User: A phenylalanine on a loop of the target, an ASCH domain-containing protein from Lactococcus, lies against a minibinder. How do the two proteins meet?

Target: MKNHELKLDIRYFDDVKYGKKNFEIRNNDRDFKVGDILELKRFDGSRYVADVGVLGNPYMPVDKEQADTIKVRIKWMSRHLDDYNKLLEDAGLSFSSESVGLTLAIESVINDYFHTNTLPDGYVVLGVDLVKVVEG

Starting binder: MELVKTENVKDENGDPMKIEVYKDGDNYIVKIYAPIKPGQSRPSIYQSAFEAIKKMLEDLGVTDEEKKKLRVTLVEVKQ

Reply: The structures and binding effects here are model predictions, so experiments might show something different. That residue is the target's Phe95, surrounded by the binder's Phe50, Ile53, Leu70 and Val72. The binder's first helix also meets a target helix bearing Val100, Thr103, Leu104 and Glu107, while its fourth strand runs past Tyr84 and Asn85. In what follows, residues numbered up to 79 are the binder's, and higher ones are the target's.

User: The first step combines P43F and V72L. Pro43, in the first helix, touches Thr103, Leu104 and Glu107; Val72, in the strand, touches Tyr84 and Phe95. Is binding increased, decreased or unchanged?

Reply: Predicted binding is decreased. Phe43 adds Leu81 and Tyr84, while Leu72 keeps the backbone hydrogen bond to Asn85 but loses Tyr84. That loss may matter, though neither change is isolated.

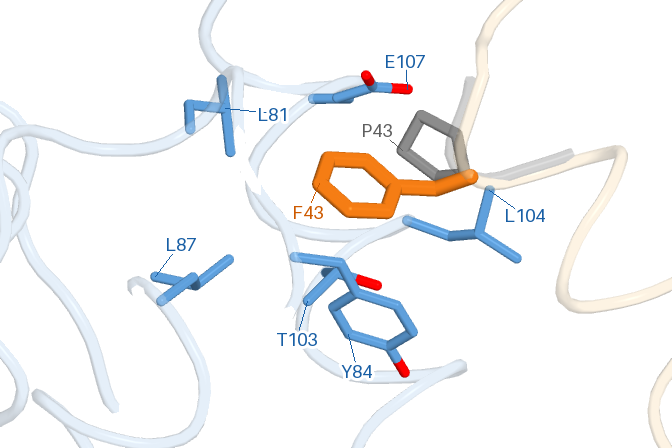
P43F near Leu81, Tyr84 and Leu104, with the old side chain gray, the new one orange and target residues blue. Here and below, any dashes link polar atoms that lie close in one sampled model; the text counts only contacts that most of the models share.

User: Do R71K and V72L damage binding? Arg71 rests against Asn85, beside Val72 and its two aromatic partners.

Reply: They do; predicted binding suffers greatly. No reliable bound arrangement emerges, so the cost of these conservative changes goes unexplained.

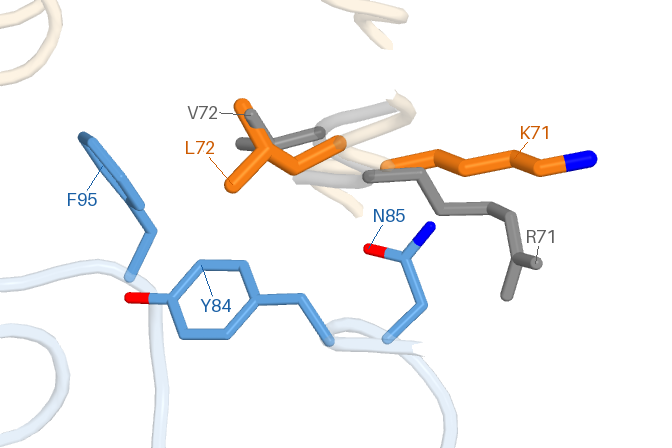
R71K and V72L overlaid on the earlier pose, near the target's Tyr84, Asn85 and Phe95.

User: Are P43F, F50I and R71K together enhancing, neutral or detrimental? Pro43 meets the target helix, Phe50 covers Phe95, Ser96 and Ser97, and Arg71 meets Asn85.

Reply: Neutral, with about the same predicted affinity, so the starting binder remains the current lead. Ile50 and Lys71 keep the old partners. Phe43 gains Leu81 and Tyr84 while Val72 loses Tyr84, possibly an even trade.

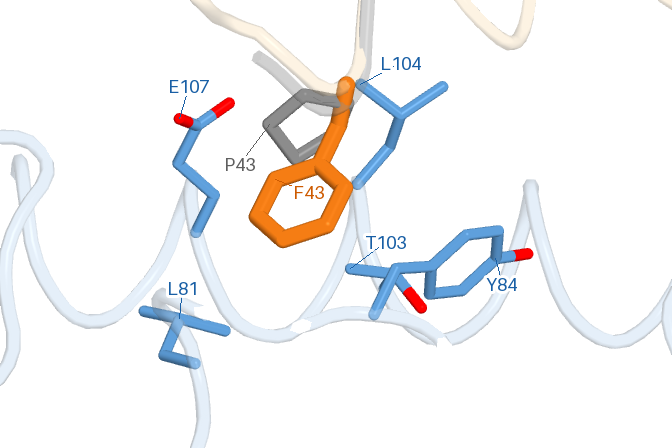
P43F among the target's Leu81, Tyr84, Thr103, Leu104 and Glu107.

User: Is F50I with V72L deleterious? Both original residues touch Phe95.

Reply: Yes, strongly deleterious in the prediction, with no dependable placement of the binder. Reshaping two neighbors of that ring at once may spoil the fit.

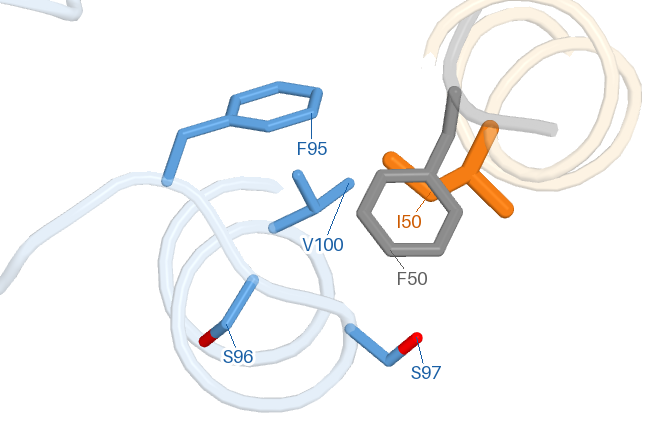
F50I beside the target's Phe95, Ser96 and Ser97.

User: How does binding respond to Q47E and F50E? In the first helix, Gln47 lies against Val100 and Leu104, and Phe50 against the Phe95 loop.

Reply: It is predicted to decrease sharply, and the binder's position becomes uncertain. Burying two negative charges against largely nonpolar surface is probably costly, because they must shed water.

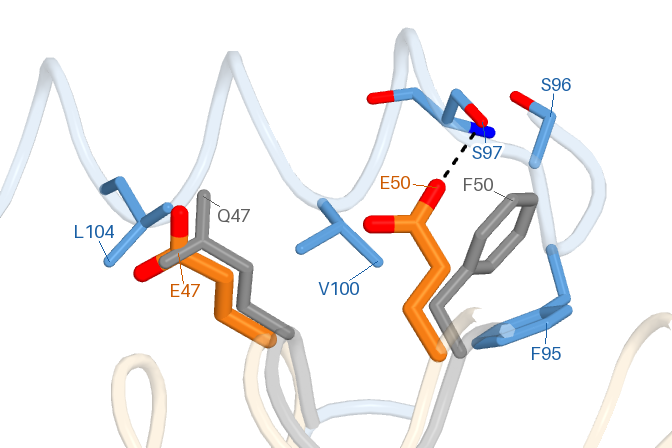
Q47E and F50E near the target's Phe95, Val100 and Leu104.

User: Assess whether P43M, R71H and Q79N harm binding. Pro43 sits against the target helix and Arg71 against Asn85; the terminal Gln79 has no lasting contact.

Reply: They do; modelled binding weakens. Met43 adds Tyr84, His71 hydrogen-bonds to Asn85, and Asn79 stays free. Val72 loses Tyr84, but these contacts do not clearly explain the decline.

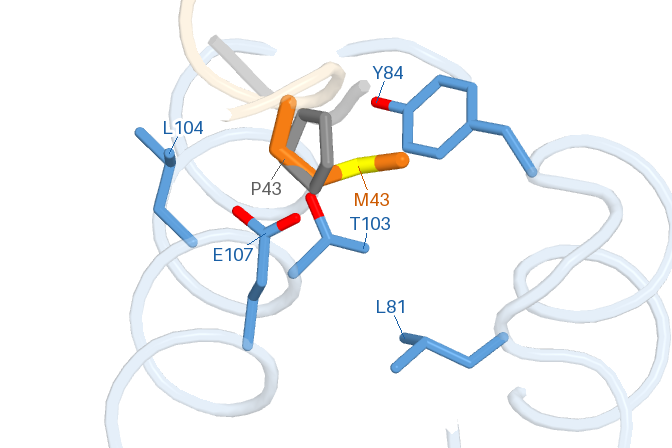
P43M beside the target's Tyr84, Thr103, Leu104 and Glu107.

User: Classify the effect of P43E, Q47F and F50Y on affinity. The original three span the target from Glu107 past Leu104 to Phe95.

Reply: Highly detrimental, as computed, leaving no trustworthy complex. Glu43 might repel Glu107, or the larger side chains might crowd the interface.

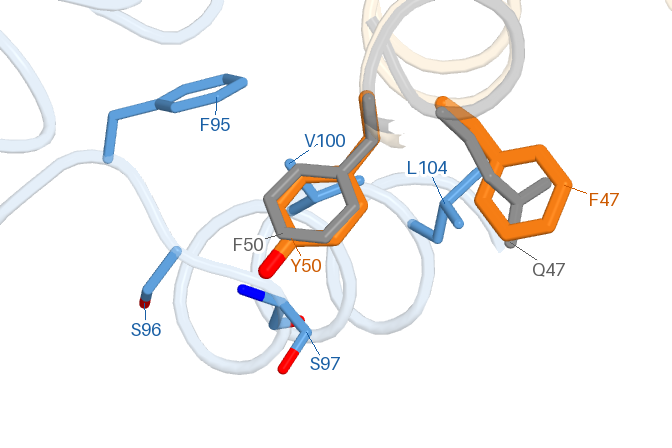
Q47F and F50Y overlaid on the earlier pose, near the target's Phe95, Val100 and Leu104.

User: Are Y46F and R71I deleterious? Tyr46, in the first helix, touches Tyr84 and Val100, and Arg71 touches Asn85.

Reply: Yes, predicted binding falls steeply, and no convincing arrangement is found. Both changes remove polar groups, which may be useful here, but their effects cannot be separated.

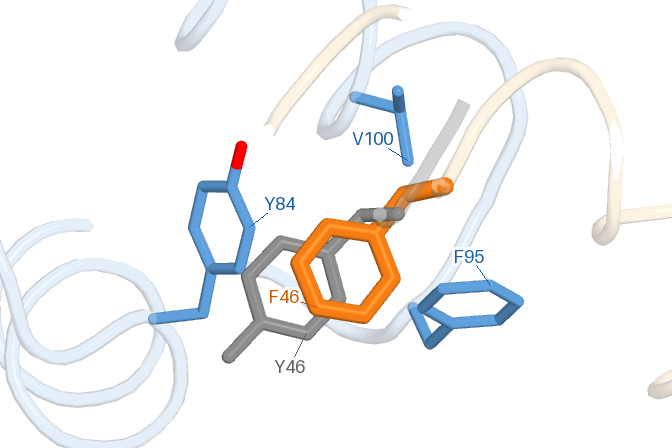
Y46F among the target's Tyr84, Phe95 and Val100.

User: Do F50I and K67Y increase binding, decrease it or leave it unchanged? Phe50 covers the Phe95 loop, while Lys67, in the second helix, only grazes Ser94.

Reply: Predicted binding increases, and this becomes the current lead. Ile50 keeps the loop contacts, while Tyr67 leans on Phe95 and hydrogen-bonds to its backbone. Tyr46 also reaches Phe95 and Lys54 bonds to Ser97, although Val72 loses Tyr84. Tyrosine plausibly suits this loop by offering both a ring and a hydroxyl, but the gain belongs to the pair.

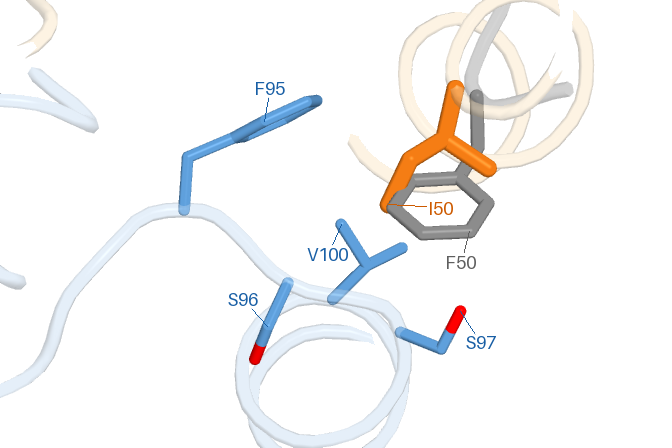
F50I facing the target's Phe95, Ser96, Ser97 and Val100.

User: On that lead, do P43F and Q47R damage binding? Pro43 touches Thr103, Leu104 and Glu107; Gln47 touches Val100 and Leu104.

Reply: They don't; predicted binding improves, and both carry forward. Phe43 extends to Leu81 and Tyr84, while Arg47 keeps only Leu104. Lys54's bond to Ser97 and Tyr67's packing against Phe95 disappear. The new ring may usefully bridge two target helices, though its earlier combinations bring no gain.

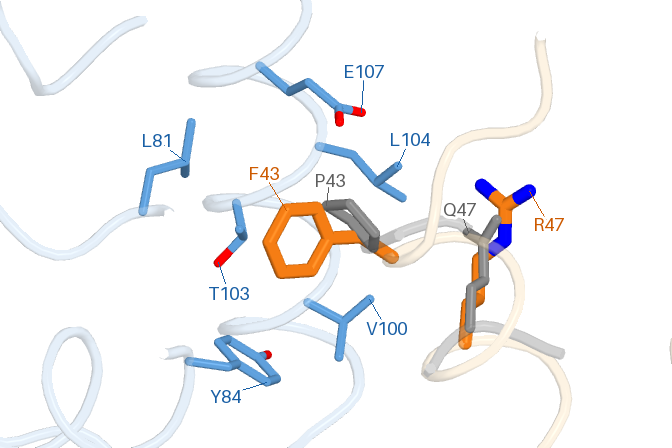
P43F and Q47R near the target's Leu81, Tyr84, Val100 and Leu104.

User: Are P35V, V72L and T73N enhancing, neutral or detrimental? Pro35, in a loop, has no stable partner, Val72 meets Phe95 and Asn85, and Thr73 brushes Asn85.

Reply: Enhancing for predicted affinity, so all three join the current lead. Leu72 touches both Tyr84 and Phe95 and retains the backbone bond to Asn85; Val35 and Asn73 make no lasting contact. Leucine's length may restore the missing Tyr84 contact. Since it also appears in three losing steps, any benefit seems to depend on its surroundings.

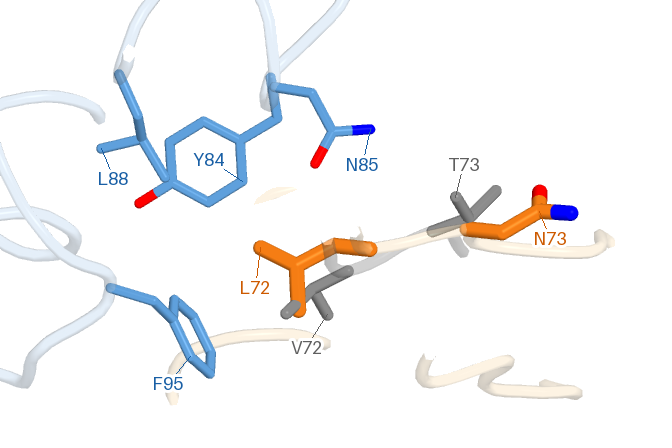
V72L and T73N near the target's Tyr84, Asn85 and Phe95.

User: Is K54Y with L70V deleterious? Lys54, in the first helix, now just skims Ser97, and Leu70, in a loop, rests on Phe95.

Reply: Yes, deleterious to modelled binding. Tyr54 only grazes the target loop, and Val70 leaves Phe95, scarcely reaching Asn85. Valine may be too short here.

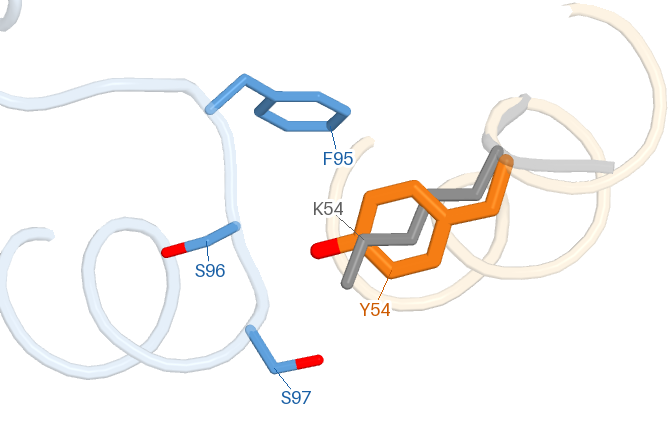
K54Y beside the target's Phe95, Ser96 and Ser97.

User: Classify binding after S41H and F43R. Ser41, in a loop, hydrogen-bonds to Glu107, and Phe43 spans the patch from Leu81 to Glu107.

Reply: Greatly decreased, in the prediction. His41 keeps the bond, and Arg43 bonds to Leu81's backbone but leaves Glu107, while Leu72 loses Tyr84. One new hydrogen bond may not repay placing a charge in a partly nonpolar patch.

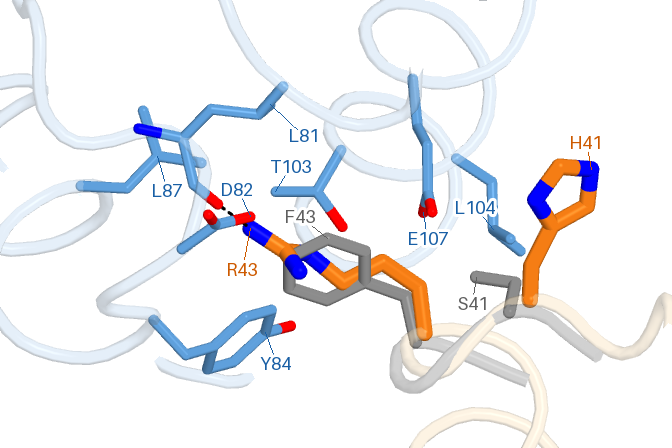
S41H and F43R near the target's Leu81, Tyr84 and Glu107.

User: Do I50V and L72K impair binding? Ile50 touches Phe95 and Ser96, and Leu72 lies against Tyr84 and Phe95.

Reply: They do; computed binding suffers badly, with no reliable placement. Lysine probably puts a charge where nonpolar packing is preferred, and valine offers less surface.

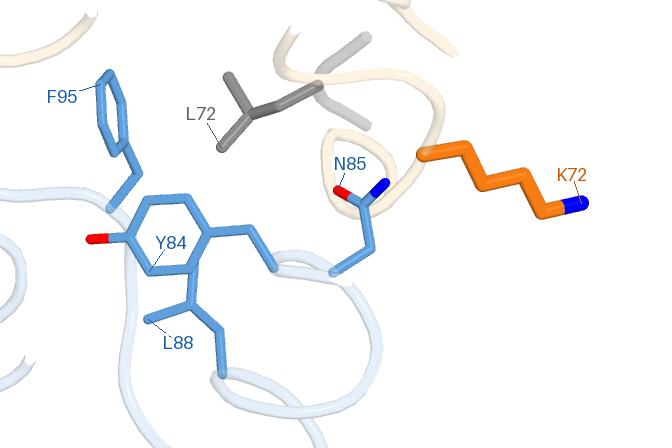
L72K overlaid on the earlier pose, near the target's Tyr84, Leu88 and Phe95.

User: How do K68E and R71P affect affinity? Lys68, in the second helix, brushes Ser94, and Arg71 rests against Asn85.

Reply: They are predicted to be very detrimental. Glu68 settles against Ser94 and Tyr46 regains Val100, but Pro71 loses Asn85. Proline restricts the backbone and lacks an amide hydrogen, so it may distort the strand.

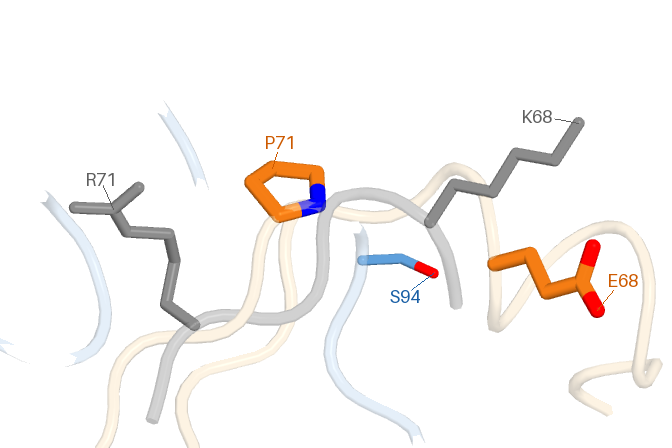
K68E and R71P with the target's Ser94, the old binder overlaid on the new pose.

User: Are E51L, K68E and L70N deleterious? Glu51, in the first helix, grazes Ser97, Lys68 grazes Ser94, and Leu70 lies on Phe95.

Reply: Yes, severely so for predicted binding. Leu51 and Asn70 hold no contacts, and Arg71 loses Asn85. New hydrogen bonds join Glu68 to Ser94 and Arg42 to Asp82's backbone, and Leu74 meets Tyr84, but these probably cannot offset losing Leu70's cover of Phe95.

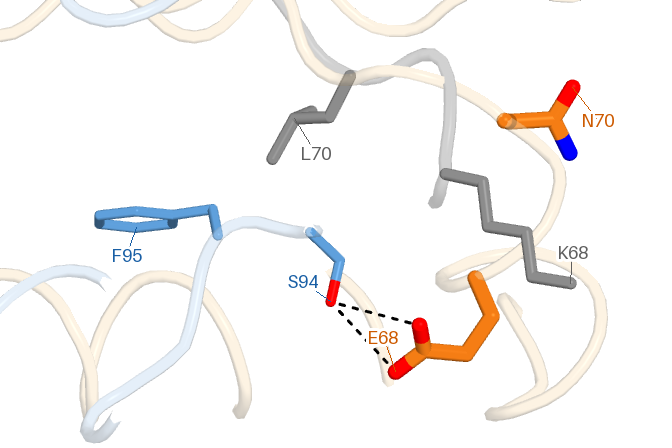
K68E and L70N near the target's Ser94 and Phe95.

User: Which way does binding move with F43L, I53L and K54I? Phe43 bridges the target helices, Ile53 touches Phe95, and Lys54 skims Ser97.

Reply: It is expected to decrease greatly. The complex is too uncertain to show why, though side-chain shape may matter as well as nonpolar character.

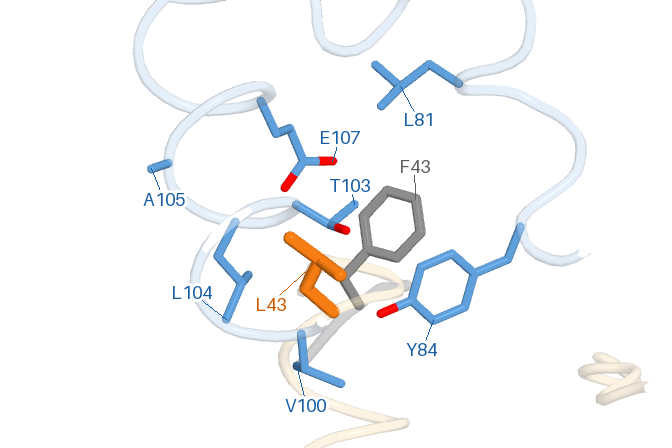
F43L overlaid on the earlier pose, near the target's Leu81, Tyr84 and Leu104.

User: Assess whether F43L and I50L damage binding. Phe43 reaches from Leu81 to Glu107, and Ile50 meets Phe95 and Ser96.

Reply: They do; predicted binding is far weaker. Leu50 adds Ser97, but Leu43 misses Leu81 and Leu72 loses Tyr84. Leucine may fill the patch at position 43 less completely than a ring.

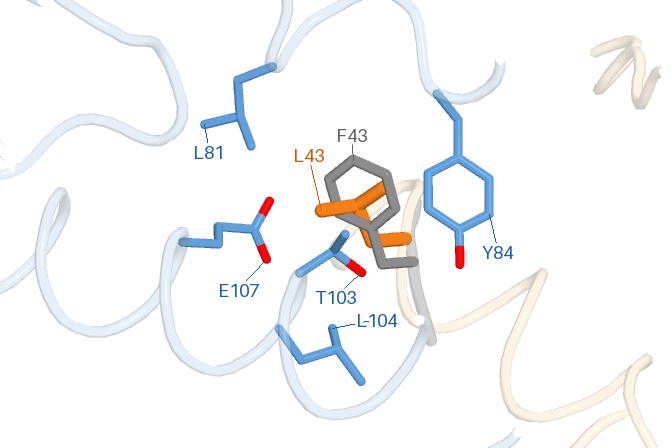
F43L among the target's Leu81, Tyr84, Thr103, Leu104 and Glu107.

User: Which design is best overall, and what does this target want?

Reply: The design carrying P35V, P43F, Q47R, F50I, K67Y, V72L and T73N is predicted to bind far better than the start, with a confidently modelled interface.

Final binder: MELVKTENVKDENGDPMKIEVYKDGDNYIVKIYAVIKPGQSRFSIYRSAIEAIKKMLEDLGVTDEEYKKLRLNLVEVKQ

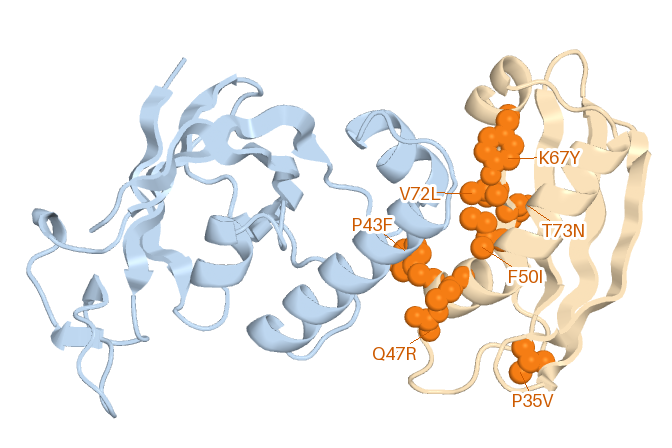
The final complex, with the target pale blue, the binder pale orange and side chains that differ from the start as orange spheres.

The predictions favor surrounding the target's Phe95 with nonpolar and aromatic side chains: Tyr46, Ile50, Ile53, Leu70 and Leu72, plus Tyr67, which also bonds to its backbone. In that setting they favor a ring at binder position 43 reaching Leu81, Tyr84 and Leu104, alongside the long Arg47. Polar contacts complete the interface, with Ser41 bonding to Glu107 and the strand at Arg71 and Leu72 holding Asn85.

They disfavor combinations that put charges at binder positions 43, 50 or 72, leucine at 43, a shorter or polar residue at 70, or proline at 71. Every step combines changes, so these preferences are inferences, and the same change can fare differently with different neighbors.